Side-chain changes in an antibody Fv directed at an AsnC/Lrp domain protein

A lysine in a surface loop, met by a glutamate from each antibody chain, distinguishes the site considered here. It belongs to a transcription regulator AsnC/Lrp ligand binding domain-containing protein from unclassified Theionarchaea. All structures and binding effects below are computed, and none has been measured.

The target sequence is: MSFVSKCFENVHQILGIKVEPGTEDQIKKELKKAKEVAAVYTSLGEYDIIALLDIEDSKELTDFVVNKVRNLKGVIDTRTTLIKK

The starting Fv is: VH: QVQLVQSGAEVKKPGASVKVSCKASGYTFTNFKINWMRQAPGQGLEWMGWINASSGYKTYADKFQGRVTFTLDTSISTAYMELSRLRSDDTAVYYCAREDDDTIAGPFDYWGQGTLVTVSS VL: DVVMTQSPLSLPVTLGQPASISCRSSQSFEDMERELRVHWYLQKPGQSPQLLIYLADERASGVPDRFSGSGSGTDFTLKISRVEAEDVGVYYCMQEARRPYTFGQGTKLEIK

Folding the sequences together gives this model.
């Protein structure tokens, strides 16, 4: 069983991120540095980036999204979908 | 200037408890996590867990689960670590450290000066 | 638990010469896609640890460029291009990829 498989089992949120054109790769690189982020994908839909989050505490989730993700240069908007466990 | 100032050295008997304080200054205390580590004499560092100063949510390393408690007094920007049922092998310098909020990576950027806890019969 | 194994444990170095410290993890971190969450700390004599390198190769604020880090997977290296007297102390690697977070046993760097 790979570590990637374990990360998906513990995923608590899906974060959709809309970004300024041309900032996708840098924002993905930054997101991958965070211990809260289990996986990062480029999306072709409404959002430019999808991040899978492993955050157990709701205040920590709010802090991460508002104070860290939304402060990344190029991030326009975010949407958090909670995964019921 | 970010600073973490810990309480003074303690000498305890086996079976007792110790409570170490970590007073923060120079930043917004409730926006950061505080991690706790210890270092036995002549040995390396050991991570004990962390507490989120904004939510009070805490995680303990399994080794200390059931013996350690992290608490906060946000009115004085202070974190506490209490270790119960002390044994001689709990003799160590105990450190608090802040997770860096200036980067998304969150390494431990500022450490307290350390608190020596000696457990002897 | 992930065991971080440092080598050497004792490192006498002549002033001005290079130094290299190895840290090997018991598990690979590349499968997690969480980049290389290995950090390096220096504990100078009588002091608390201070951050030198984070995420395997990023220098912390104020750290001279003679310090560099590299590595991935299981093998991580800290290098000092020219050792100065102020570099004396114990160097620790730390992994933050899996709980519990764990440190290497330390490498004591001394001037010979």

Binder residues carry H: or L: for the heavy or light chain, target residues carry no prefix, and numbering is sequential along each chain. The lysine is K35, and its salt-bridge partners are H:E99 and L:E96. Each round modifies, and is compared with, the template, meaning the best design so far.

In the first round the binder is changed by L:E96M, and the predicted consequence is impaired binding. The CDR-L3 glutamate lies against K35 and pairs with its charge, which methionine cannot do. Loss of that pairing is a plausible cause, although the variant has no reliable modelled pose.

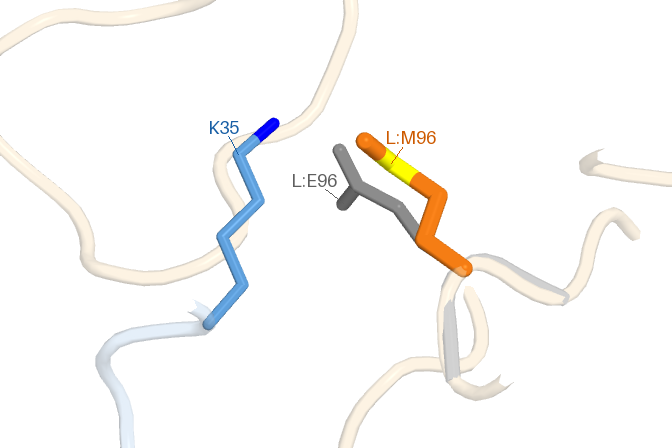
L:E96M beside K35, overlaid on the earlier pose, with the old side chain gray, the new one orange and the target residue blue. Dashes in these pictures mark polar contacts in a single prediction; the description keeps to bonds found in a majority of the models.

If H:N52Y is introduced instead, binding is expected to weaken. The CDR-H2 asparagine only grazes E60, and the tyrosine variant cannot be placed with confidence. The ring may need more room than this position offers.

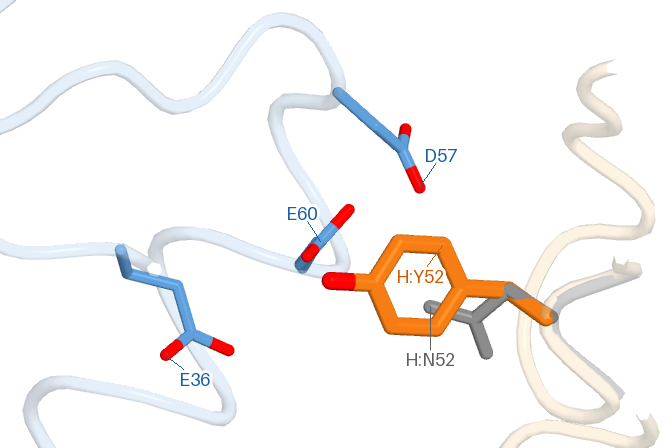
H:N52Y with E36, D57 and E60, overlaid on the earlier pose.

The third round brings L:D31M/L:Y101L, and predicted affinity is roughly maintained. L:D31 rests on F3 and L:Y101 brushes K35, whereas neither replacement keeps a persistent contact. These contacts appear dispensable at this stage, and the starting design remains the template.

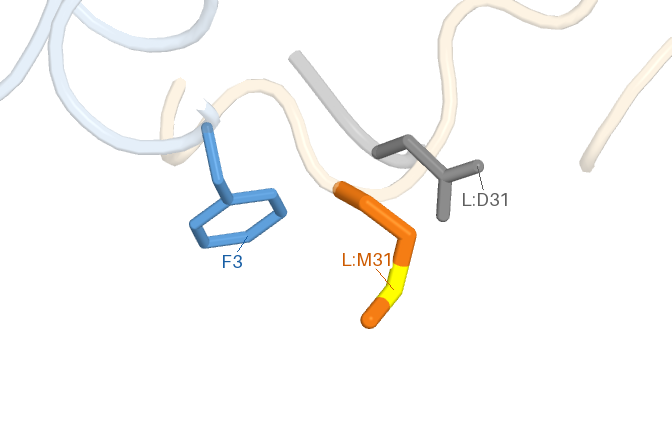
L:D31M with F3.

The binder is next changed by H:I104R, with a predicted impairment of binding. This CDR-H3 isoleucine sits among K33, A34, F64 and K68, where the lysines can contribute their aliphatic stems to a nonpolar surface. Arginine yields no dependable pose, perhaps because its charge suits neither that surface nor the positive lysine tips.

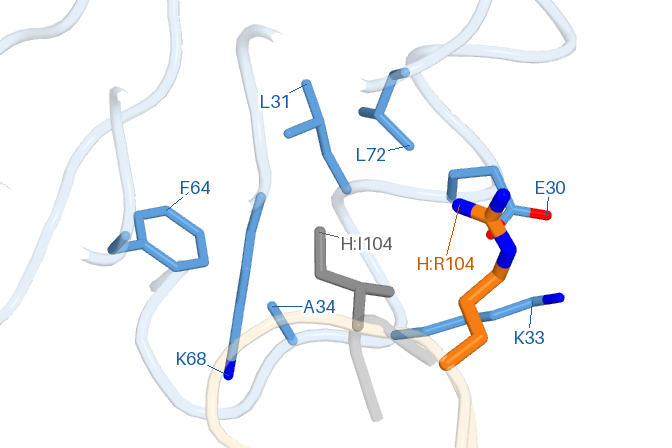
H:I104R among residues including K33, A34, F64 and K68, overlaid on the earlier pose.

If L:L55Y is made, binding is predicted to weaken. The CDR-L2 leucine leans on K33, while the placement of the tyrosine variant is uncertain. Excess bulk is a possible explanation, and the leucine is kept.

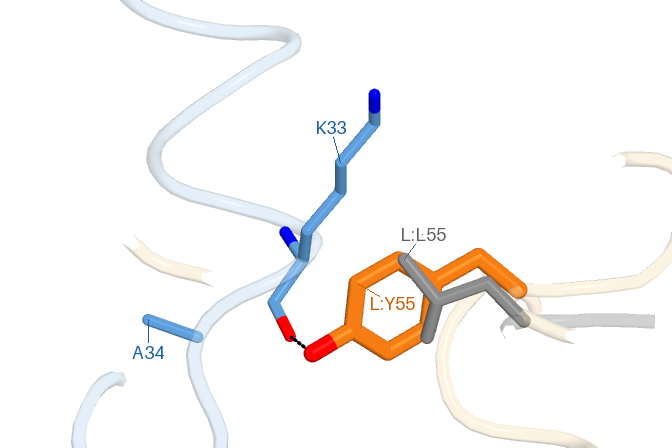
L:L55Y with K33 and A34.

The sixth round brings H:D101S, and predicted affinity improves. The CDR-H3 aspartate forms a salt bridge with K68 but also lies near the negative D63. Serine merely skims K68, so relief of repulsion seems to outweigh the lost bridge. Elsewhere, L:R34 gains contact with K32, while L:E35 meets K33 and forms a main-chain hydrogen bond with K32. This variant becomes the template.

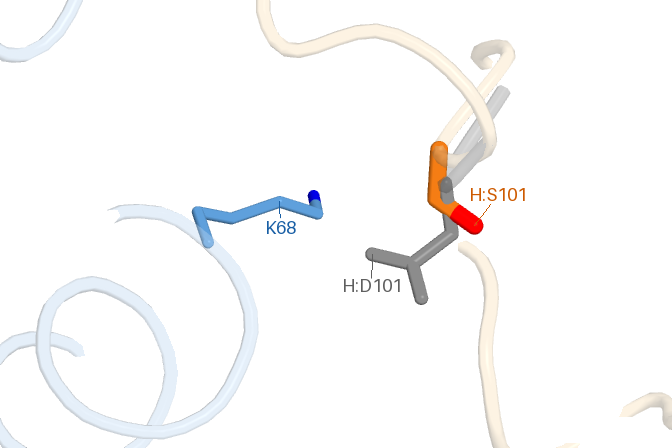
H:D101S with K68.

The binder is then changed by H:I104F/L:M32P, and enhanced binding is predicted to follow. Phenylalanine keeps the contacts with A34, F64 and K68, leaves K33, and reaches V69 and L72. In CDR-L1, proline gives up the methionine's contact, which by now is with A38.

Around them, H:S101 settles against K68, L:Y101 hydrogen bonds to K35, and L:R34 moves from K32 to A38. L:E35 loses its bond to K32, and L:R37 no longer crowds the like charge of K35. Fuller occupation of the hydrophobic pocket is a reasonable explanation, but the effects of the two mutations cannot be separated. Both are carried forward.

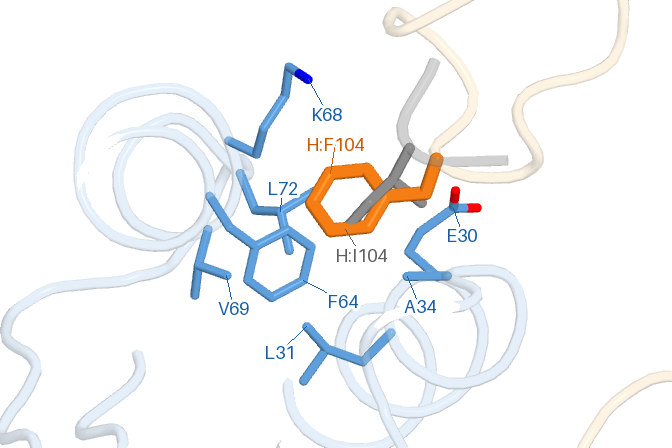
H:I104F among residues including A34, F64, K68, V69 and L72.

If H:Y57F/L:D31N is introduced, binding is expected to weaken. Without its hydroxyl, the CDR-H2 ring still rests on D57 and E60 and also meets E56, while L:N31 grazes A38 where the aspartate has no lasting partner. The cost may be indirect, since H:S101 loosens from K68, L:Y101 loses its bond to K35, and L:R37 again approaches that lysine. Neither mutation is retained.

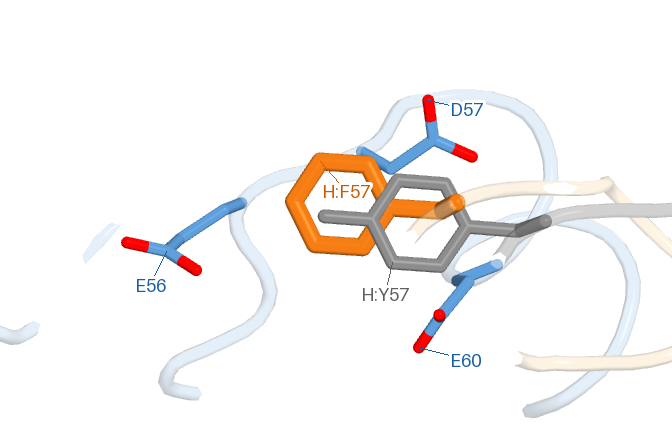
H:Y57F with E56, D57 and E60.

The ninth round brings L:Y101H, and predicted affinity worsens sharply. The shorter histidine loses the tyrosine's hydrogen bond to K35. L:R34 also releases the K35 backbone and H:S101 loosens from K68, although L:E35 regains its bond to K32. Because leucine is tolerated in the third round, before the tyrosine makes this bond, the penalty may depend on the template and on wider disturbance around K35.

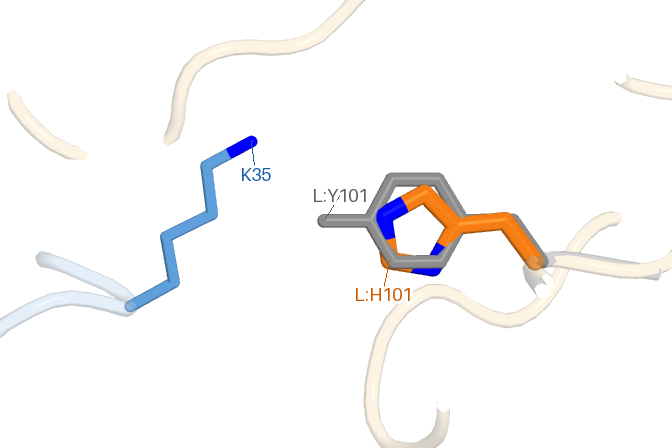
L:Y101H with K35.

The binder is changed by H:F104W/L:E33L, and the predicted result is severe impairment. In the template, H:F104 occupies the hydrophobic pocket and L:E33 lies against A39, but the variant has no trustworthy pose. Tryptophan may be too large for the pocket, though the light-chain mutation could also be responsible.

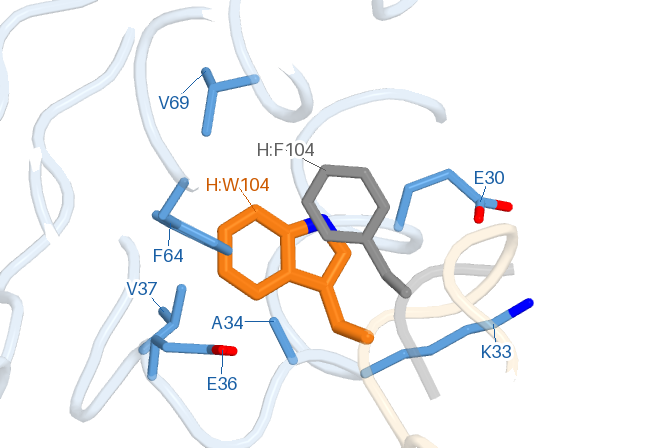
H:F104W among residues including K33, A34, F64 and V69, overlaid on the earlier pose.

If H:F32H/H:G106S is introduced, binding is predicted to improve. Neither phenylalanine nor histidine at this CDR-H1 position engages the target consistently, and the CDR-H3 serine adds only a glancing contact with K68 that glycine lacks. The packing of H:S101 against K68 and the bond from L:Y101 to K35 are both lost, so the contacts do not explain the gain. An effect on loop conformation is conceivable. The pair enters the template.

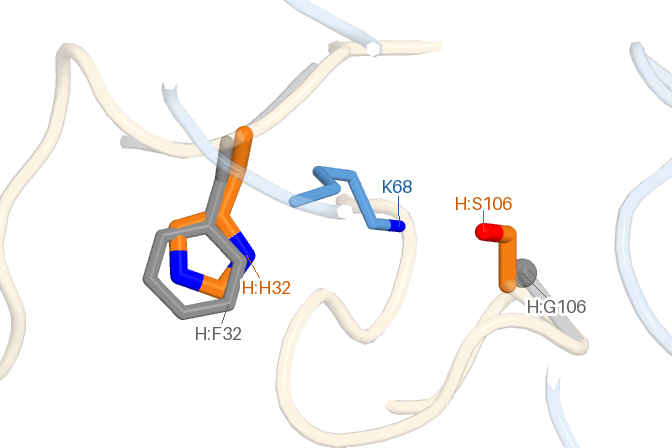
H:G106S and H:F32H with K68.

The twelfth round brings H:N52R/H:F104E, and predicted affinity falls steeply. In this template H:N52 hydrogen bonds to E60 and D63, and the contacts of H:F104 extend to E30, L31 and K33. Arginine forms salt bridges with E36 and D63, but glutamate has no stable hold on the pocket and the pose shifts. H:S55 and H:Y57 find new hydrogen bonds, while H:K33 parts from E60 and H:S54 from D63. The cost of placing a charge in the pocket probably contributes, although neither mutation is isolated.

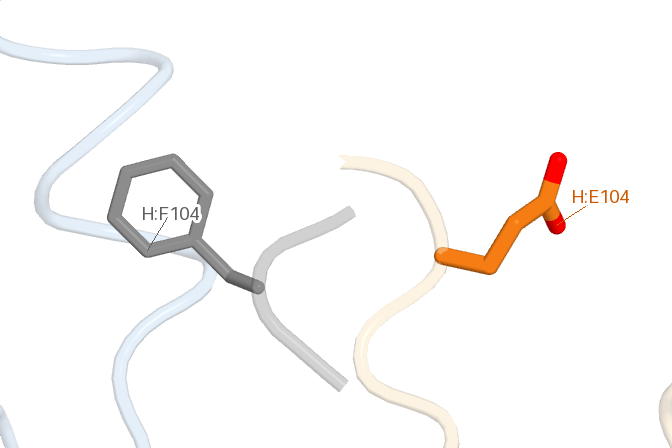
H:F104E, with the old binder overlaid on the new pose and no target residue near enough to draw.

The binder is changed by L:E35S, with impaired binding as the computed outcome. The CDR-L1 glutamate lies along K33, a contact that serine exchanges for a main-chain bond with K32. New hydrogen bonds join H:Y57 to E56 and the backbone of L:P32 to K32. They apparently fail to compensate for the lost bonds from H:N52 and H:S54 to D63 and the broken salt bridge between L:R34 and D54.

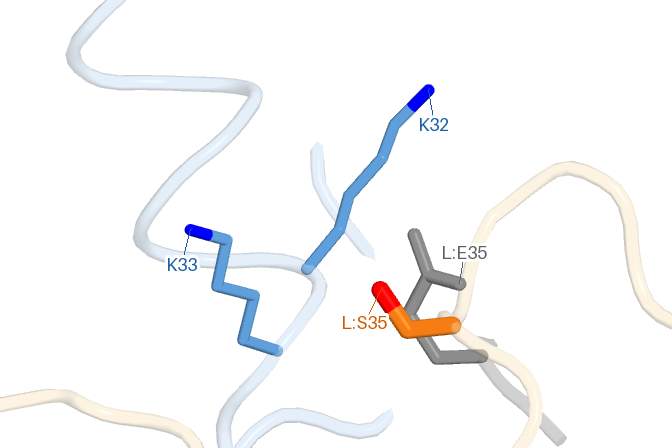
L:E35S with K32 and K33.

If H:S106L is made, binding is expected to weaken greatly. Leucine loses the serine's faint contact with K68, while L:Y101 recovers its bond to K35. These small differences do not account for so large an effect. Since glycine and serine are both accommodated, CDR-H3 may need a small residue here to hold its shape.

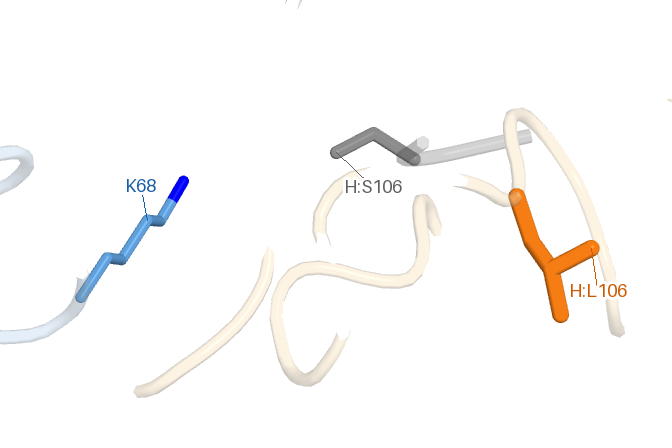
H:S106L with K68.

The fifteenth round brings H:A105I/L:E96D, and predicted affinity worsens markedly. Isoleucine presses against K33, which alanine scarcely reaches, aspartate preserves the salt bridge with K35, and L:E35 bonds to K32. However, H:F104 loses contact with L31 and L:R34 releases the K35 backbone. Either the added bulk beside H:F104 or the shorter acid may pull the interface out of alignment.

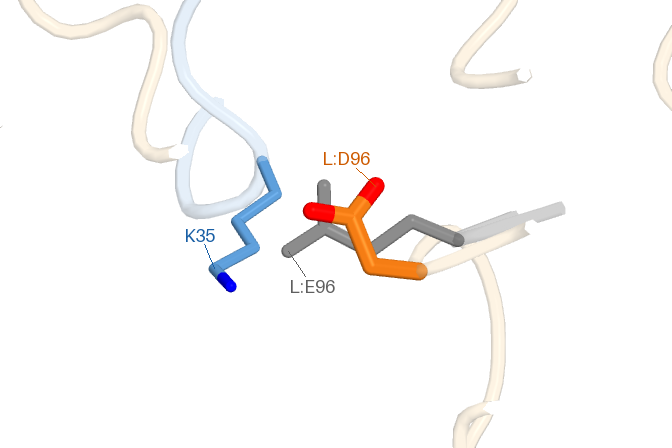
L:E96D with K35.

The best design is therefore the template from the eleventh round, carrying H:F32H/H:D101S/H:I104F/H:G106S/L:M32P. It is predicted to bind far better than the starting Fv, and its interface is modelled with moderate confidence.

Its sequence is: VH: QVQLVQSGAEVKKPGASVKVSCKASGYTFTNHKINWMRQAPGQGLEWMGWINASSGYKTYADKFQGRVTFTLDTSISTAYMELSRLRSDDTAVYYCAREDSDTFASPFDYWGQGTLVTVSS VL: DVVMTQSPLSLPVTLGQPASISCRSSQSFEDPERELRVHWYLQKPGQSPQLLIYLADERASGVPDRFSGSGSGTDFTLKISRVEAEDVGVYYCMQEARRPYTFGQGTKLEIK

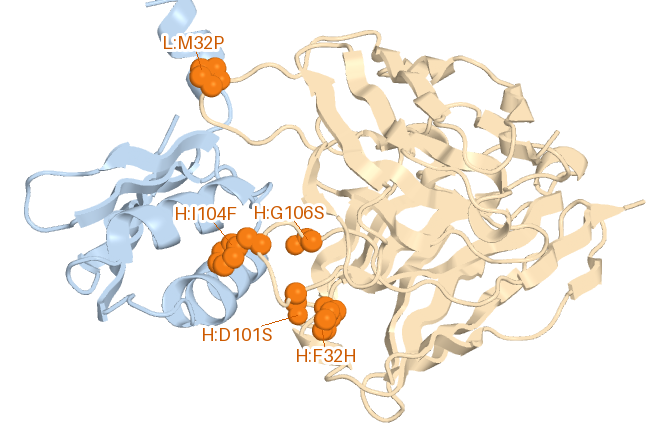
The whole final complex, with the target pale blue, the binder pale orange and side chains that differ from the start as orange spheres.

The predictions favor a binder that fills the pocket lined by L31, A34, F64, V69 and L72 while surrounding K35. For the pocket, they favor a hydrophobic residue of about phenylalanine's size at H:104, supported by small neutral residues at H:101, H:106 and perhaps H:105. Around K35, they favor glutamates at H:99 and L:96, with L:R34 and L:R37 bonding to the target backbone and L:E35 and L:L55 resting on K33. The acidic patch at E60 and D63 is met by H:K33 and the compact polar side chains of H:N52, H:S54 and H:S55, with H:Y57 alongside.

The predictions disfavor an acid at H:101 near D63, loss of the charge at L:96, serine at L:35, histidine at L:101, and added bulk at H:52, H:106 or L:55. At H:104 they disfavor arginine and, on the evidence of paired mutations only, glutamate and tryptophan.